# Swapping side chains on a nanobody against a BrnT family toxin

An arginine stood out on one strand of the target, a BrnT family toxin from Hyphomicrobiales, where both CDR1 and CDR3 of the starting nanobody lay against it. All structures and binding effects described here were predicted by computer, and none was measured.

Target sequence: MRSPRFTWDPAKNRLNLAKHGIAFEDVVSMFDGPRAERQDDRFDYGEIRNVAIGLANGHETTVIYTVNDDGQIRIISAWRSIEG

Starting nanobody: EVQLVESGGGLVQAGGSLRLSCAASGFISRFNLKYWYRQAPGKEREWVAAITYGGSTEYADSVKGRFTISRDNSKNTVYLQMNSLKPEDTAVYYCNVAEISPDLRIERYWGQGTQVTVSS

The two are predicted to dock like this:
Amino acid sequence: MRSPRFTWDPAKNRLNLAKHGIAFEDVVSMFDGPRAERQDDRFDYGEIRNVAIGLANGHETTVIYTVNDDGQIRIISAWRSIEG
Amino acid sequence: EVQLVESGGGLVQAGGSLRLSCAASGFISRFNLKYWYRQAPGKEREWVAAITYGGSTEYADSVKGRFTISRDNSKNTVYLQMNSLKPEDTAVYYCNVAEISPDLRIERYWGQGTQVTVSS
Repeated sequence: MRSPRFTWDPAKNRLNLAKHGIAFEDVVSMFDGPRAERQDDRFDYGEIRNVAIGLANGHETTVIYTVNDDGQIRIISAWRSIEG
Repeated sequence: EVQLVESGGGLVQAGGSLRLSCAASGFISRFNLKYWYRQAPGKEREWVAAITYGGSTEYADSVKGRFTISRDNSKNTVYLQMNSLKPEDTAVYYCNVAEISPDLRIERYWGQGTQVTVSS
């Protein structure tokens, strides 16, 4: 069985939807479009963490993700970017 | 401190063209995404176009084929070429830059806006 390109913790997905109004399924399209990304290499988290900003379905979205040993993108959290 | 200044707005007849510019003062790293937004009177601000440092673009459906976003990284400047303008394009146009800082926080900068008025 092939591994999917994206993965996530289903409990985290449900919490993200309740808290931020965004399901991770709706964020995956951001990875096919224009985005800015930065990797956090300052600390050893046991995994490499990344921040990306881009557009998901026309809405600016910030995503925290990591890449696991299989090369899958594991989405950790996502929210609509809000002007400060 | 980064400040954004839009220019190029004005009054134009339907079917005409305008070119907006947004110049940034101060340093912006390559970890940024630049946008144009617009806001018509009595309406919510809406996204128009986005461009990455590397030049990848995306557009709102309402402007596809008529507007072109571009940038000049050496001048910290983003542009919006607006062609085939319609009265519904009348709005204040804002540039916005989102930057991922070295500590992975999102820094966000807005300009004061430039008025575009399209008469029929």

Residues are numbered sequentially along each chain, not by an antibody scheme, and belong to the nanobody unless marked as the target's. Besides that arginine, R38, the target offered a nonpolar patch at V51, I53 and L55, an acidic E60, and a loop carrying P34. Each variant was made from the best design so far, called the reference, and compared with it.

Variant 1. The swap E58L replaced a CDR2 glutamate that rested on target P34. The variant scored level with the reference and was set aside. Leucine reached target L55 as well as P34, but this extra nonpolar contact apparently counted for little.

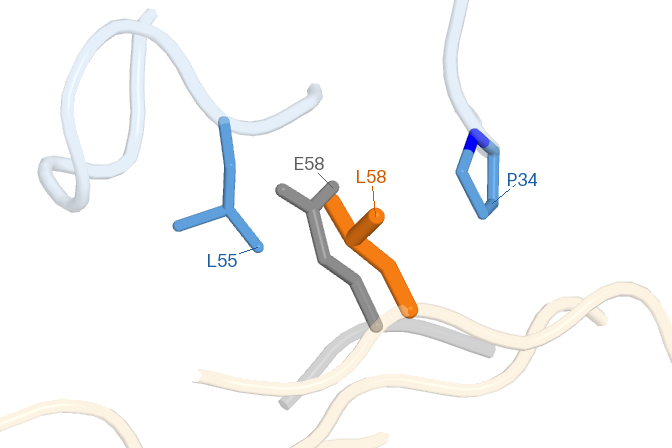
E58L beside target P34 and L55, with the old side chain in gray, the new one in orange and the target's residues in blue. Only one of the repeated predictions is pictured each time, with dashes for its possible hydrogen bonds; some don't hold up in repeat predictions, and the text doesn't count them.

Variant 2. F31Y and S101G were made together. In CDR1, F31 lay against target R38, which S101 in CDR3 only grazed. By the model, binding was about as likely as before, and neither swap was kept. Tyrosine and glycine reproduced the old contacts, which probably explains the tie.

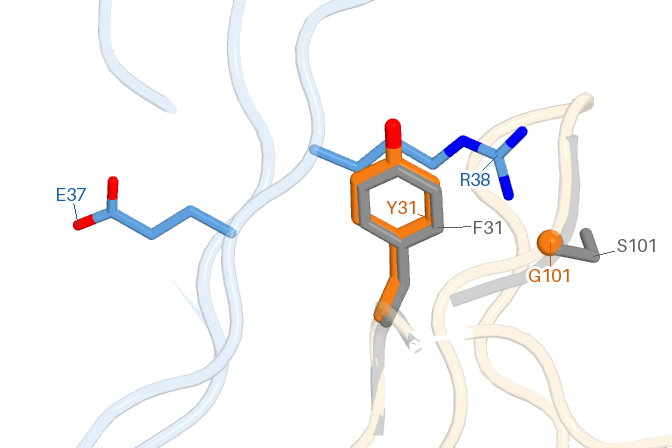
F31Y and S101G with target E37 and R38.

Variant 3. L104M changed a CDR3 leucine that sat against target R38, D40 and V51. This variant scored above the reference and took its place. Methionine held those contacts and added target Q39 and R42. Its longer, unbranched side chain probably followed this stretch of surface more closely than the forked end of leucine could.

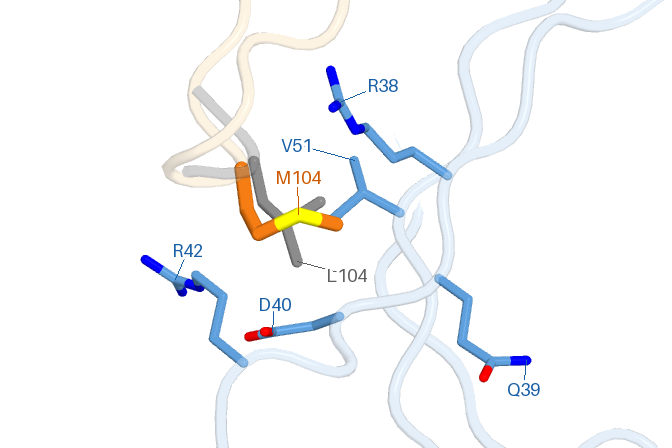
L104M among target R38, Q39, D40, R42 and V51.

Variant 4. F31Y was next tried alone, adding a hydroxyl to the ring that leaned on target R38. The model found little difference from the reference, so F31 stayed. Tyrosine met the same arginine. Either aromatic ring can lie against an arginine's flat, charged end, and the hydroxyl seemed to add nothing.

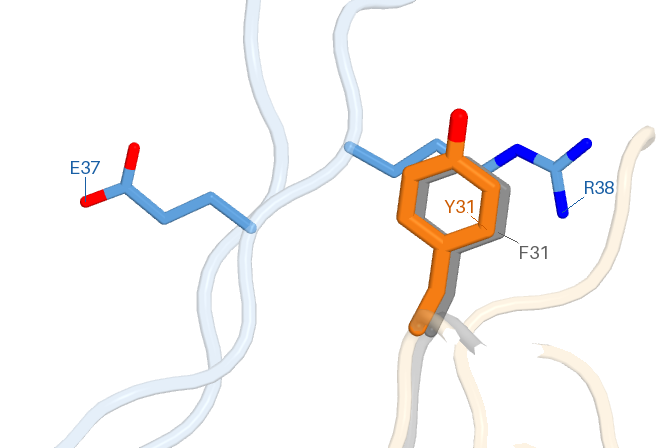
F31Y near target E37 and R38.

Variant 5. At the base of CDR3, A98V enlarged an alanine that only brushed target I53 and E60. The result was a tie, and the reference stood. Valine settled against target I53 while the nanobody's L33 lost its contact there, so one contact may simply have been traded for another.

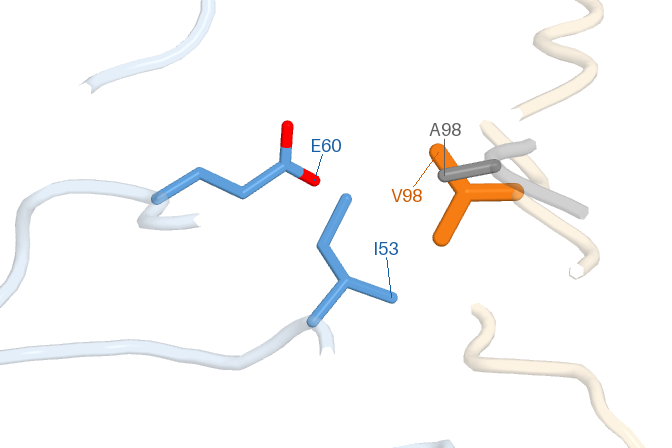
A98V facing target I53 and E60.

Variant 6. Two CDR3 swaps were paired, E99N and M104L. E99 had skimmed target I53, and M104 had covered target R38, Q39, D40, R42 and V51. The pair scored below the reference and was dropped. N99 had no stable partner, and leucine gave up target Q39 and R42. Undoing the gain of variant 3 was the likely cause, although E99N may have contributed.

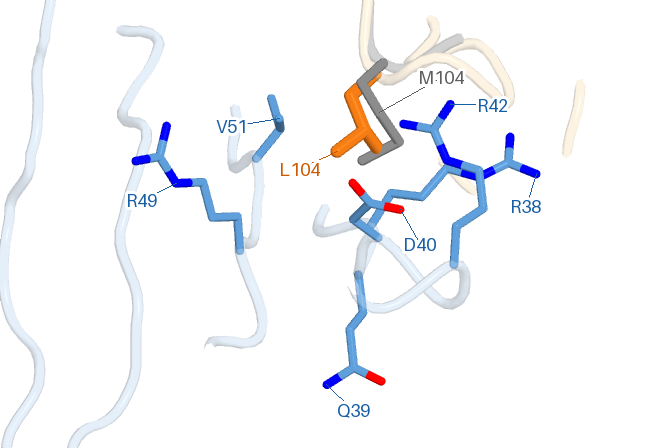
M104L with target R38, Q39, D40, R42 and V51.

Variant 7. S56P put proline in place of a CDR2 serine lying just within reach of target P34. It scored about the same as the reference and was not retained. Proline touched that residue just as lightly, and the loop appeared to tolerate a stiffer backbone without profiting from it.

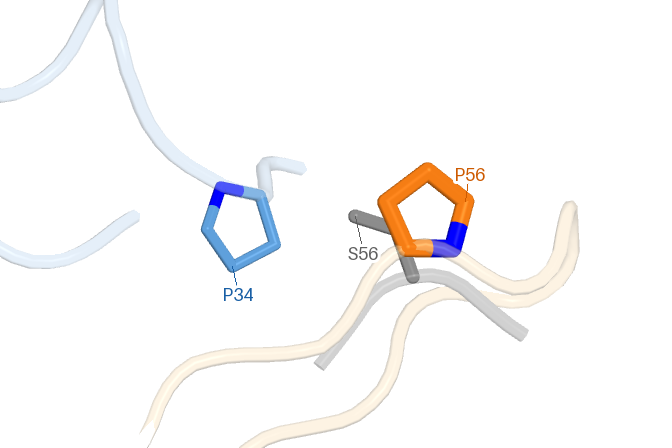
S56P next to target P34.

Variant 8. F31I exchanged the ring on target R38 for a branched aliphatic side chain. By the model, this variant was less likely to bind, and it was discarded. Isoleucine touched target A36, E37 and R38, while I100 gained target A52 and the S101 backbone formed a hydrogen bond to target R38. These additions apparently could not replace an aromatic face on the arginine, a reminder that more contacts need not mean a better interface.

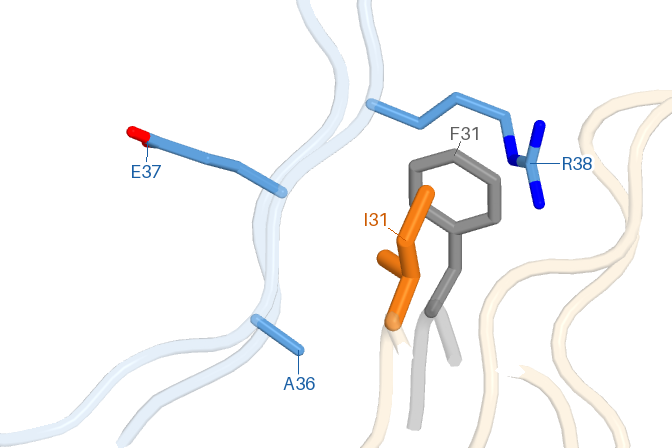
F31I alongside target A36, E37 and R38.

Variant 9. In CDR2, T52N replaced a threonine that pressed on target P34 and R35. The model rated the variant more likely to bind, and it became the reference. Asparagine stayed on target P34 and made a hydrogen bond to the backbone of target R35. Its amide extends farther than threonine's hydroxyl, which plausibly brought that backbone within range.

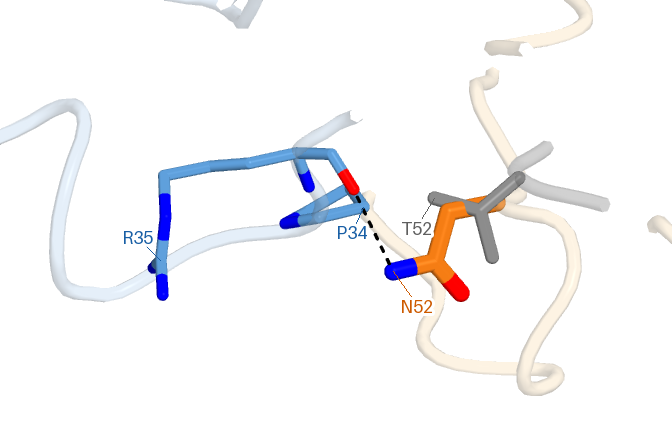
T52N at target P34 and R35.

Variant 10. T57E introduced a negative charge where threonine had made only glancing contact with target P34. The variant scored on a par with the reference, which was retained. Glutamate remained at the margin too, seemingly without a partner for its charge.

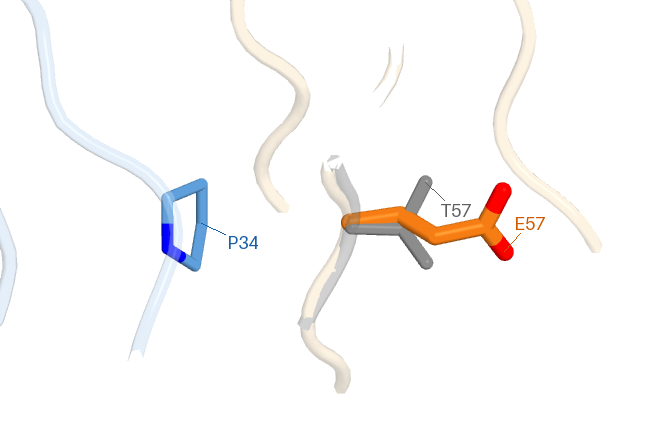
T57E near target P34.

Variant 11. L33K came together with R108Y. L33 in CDR1 had nestled against target P34, I53 and G54, and R108 in CDR3 had formed a salt bridge with target E60. The variant scored far below the reference and was rejected. The model could not place the nanobody reliably, so no new contacts could be read. Burying a lysine and removing a salt bridge could each be costly, but their effects were not separated.

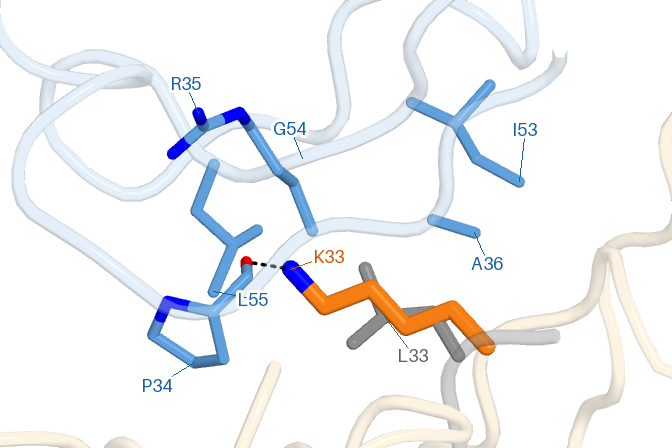
L33K and the target surface around P34, I53 and G54.

Variant 12. S56K lengthened the serine that, in this reference, rested on target P34. Predicted binding was essentially unchanged, and serine stayed. Lysine lay along target G33 and P34 and donated a hydrogen bond to the backbone of target D32. At the rim of an interface, such a bond may do little more than replace one to water.

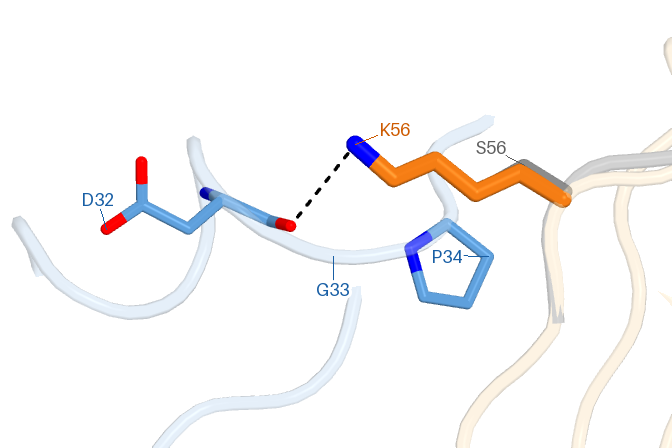
S56K with target D32, G33 and P34.

Variant 13. Y35P removed a tyrosine that touched target L55 and E60 and was hydrogen-bonded to the latter. The variant scored even with the reference and was not adopted. Proline scarcely reached target E60, but the nanobody's Y37 took over the hydrogen bond, while A98 met target I53 and R108 met target I82. These neighbors may have made up for the missing ring.

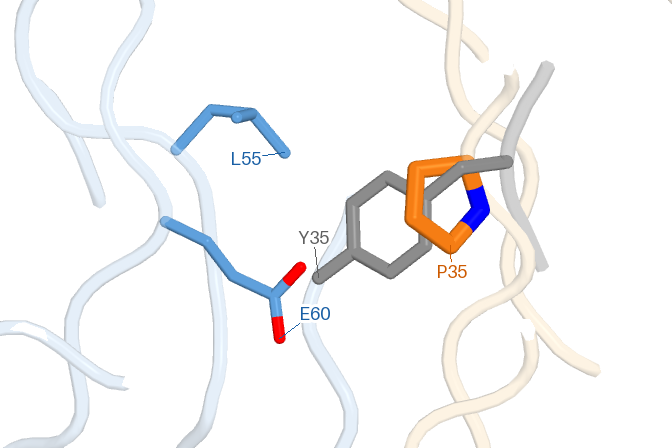
Y35P opposite target L55 and E60.

Variant 14. F31D put an acid in place of the phenylalanine on target R38. It scored below the reference and went no further. Aspartate lay against target E37 instead of pairing with the arginine. Elsewhere, L33 gained target R35, I100 gained target A52, and the S101 backbone bonded to target R38. Loss of the ring was again the likely cost, perhaps compounded by bringing like charges together.

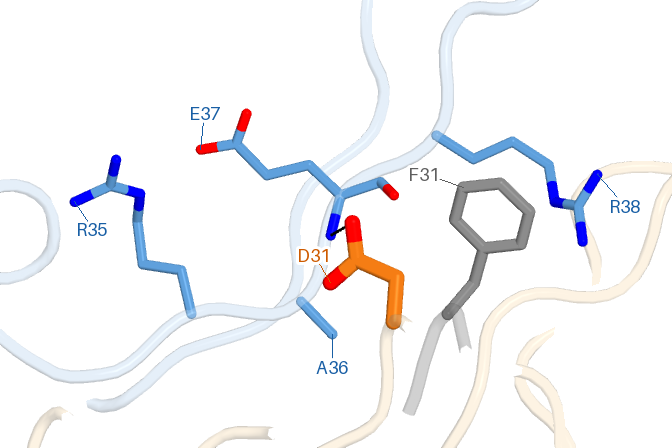
F31D beside target R35, A36, E37 and R38.

Variant 15. T57Y and A98V enlarged two residues with only faint contacts, T57 with target P34 and A98 with target I53 and E60. Together they made the nanobody more likely to bind, by the model, and both entered the reference. V98 sat against target I53, while Y57 still only grazed target P34. L33 shifted from target I53 to R35, and W47 lost touch with target G58. The contacts did not readily explain the gain. A98V had been neutral in an earlier reference and T57Y was never tried alone, so neither could take the credit.

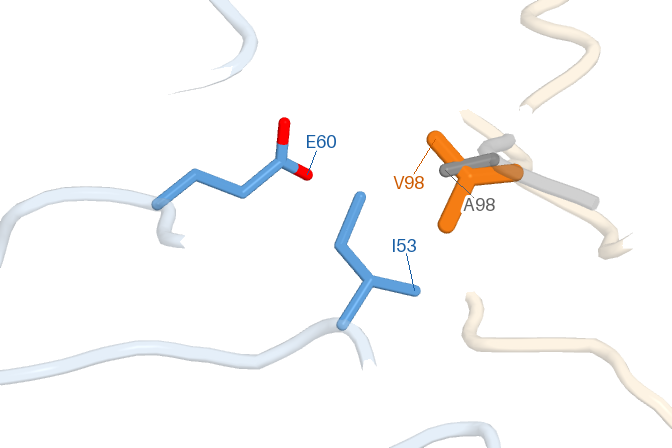
A98V with target I53 and E60.

Variant 16. S56V placed a small nonpolar side chain where serine met target P34. The variant scored neither above nor below the reference to any clear degree, and was left behind. Valine covered target G33 as well as P34. As with proline and lysine, the position seemed indifferent to side-chain chemistry.

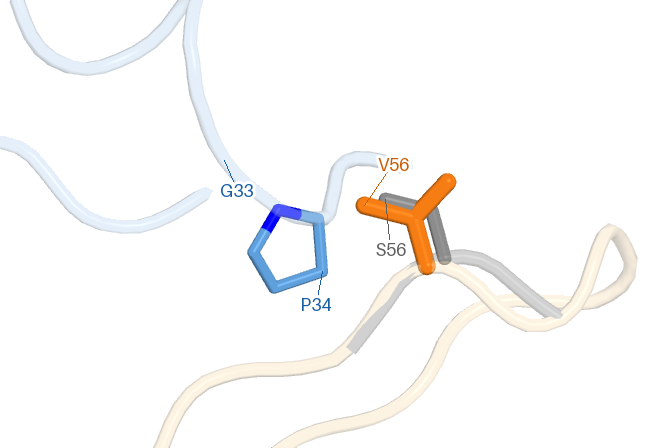
S56V by target G33 and P34.

Variant 17. M104H substituted a polar ring for the methionine spanning target R38, Q39, D40, R42 and V51. Binding became less likely in the model, so methionine remained. Histidine formed hydrogen bonds to target D40, R42 and the backbone of Q39, but lost target V51. Polar groups must shed water to bond with each other, and the new bonds probably did not repay both that cost and the lost nonpolar contact.

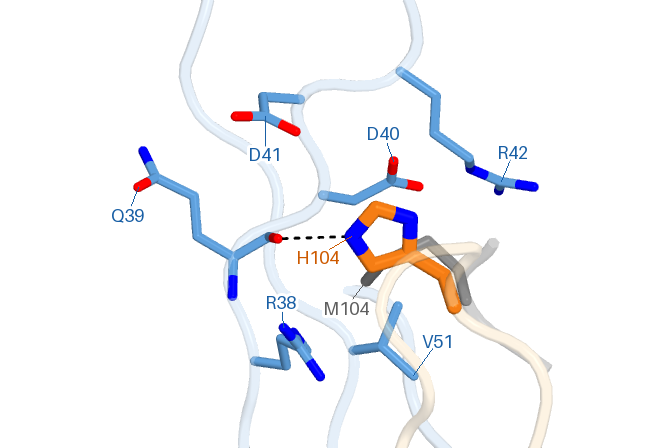
M104H among target R38, Q39, D40, R42 and V51.

Variant 18. F31K and Y35I replaced two aromatic residues, the first on target R38 and the second on target L55 and E60. This combination scored below the reference and was not kept. K31 only skimmed target A36 and E37, and I35 touched target E60 without a hydrogen bond. Y37 bonded to target E60, W47 bonded to the backbone of target G58, and L33 took over target A36 from I100, but N52 lost its bond to target R35. Since position 35 had tolerated proline, F31K was the likelier culprit, though it was not isolated.

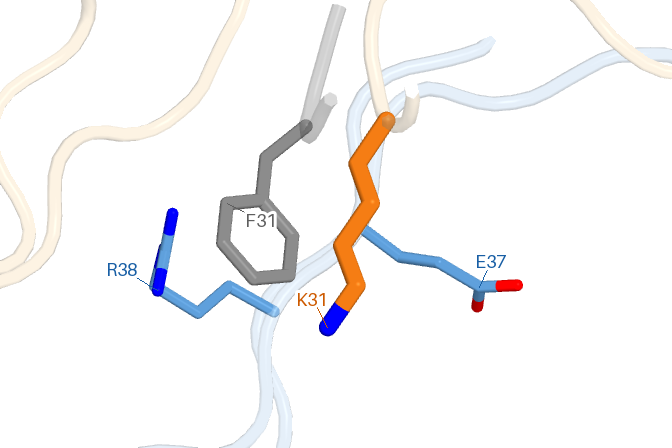
F31K near target E37 and R38.

Variant 19. L33N put an amide of similar size in place of the leucine now resting on target P34 and R35. The model judged it less likely to bind, and the reference held. Asparagine kept target R35 and bonded to the backbones of target A36 and I53, but left P34. F31, V98 and R108 also picked up target E37, E60 and S81, respectively. The position probably suited a nonpolar side chain better, a reading consistent with the variant that contained L33K.

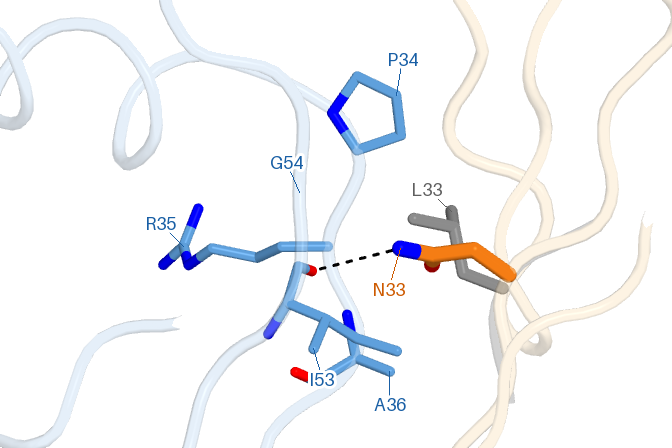
L33N with target P34, R35, A36, I53 and G54.

The best design overall was variant 15, which carried T52N, T57Y, A98V and L104M. It scored far above the starting nanobody, and its interface was predicted with confidence.

Final nanobody: EVQLVESGGGLVQAGGSLRLSCAASGFISRFNLKYWYRQAPGKEREWVAAINYGGSYEYADSVKGRFTISRDNSKNTVYLQMNSLKPEDTAVYYCNVVEISPDMRIERYWGQGTQVTVSS

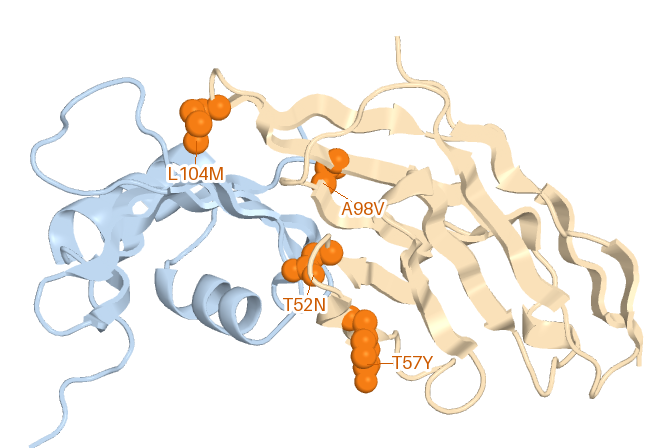
The whole final complex, with the target in pale blue, the nanobody in pale orange and the side chains that differ from the start as orange spheres.

For this target, the predictions favored a binder that surrounded target R38 and covered the nonpolar strand surface beside it. That meant an aromatic ring at position 31, either phenylalanine or tyrosine, and a flexible methionine at 104, reaching from target V51 to R42. I100, P102 and I106 completed this part of the interface, although they were never varied. At the target's P34 loop, the model preferred a nonpolar leucine at 33 and an asparagine at 52 able to bond to the backbone. Y57 and V98 were favored as a pair. Target E60 was met by a salt bridge from R108, never tested alone, and by a hydrogen bond from Y35 that Y37 could supply instead.

Swaps at 56 and 58 made little predicted difference. The changes to avoid, by the model, were a nonaromatic residue at 31, a polar replacement at 33 or 104 even when it added hydrogen bonds, and above all a lysine at 33 combined with the loss of R108.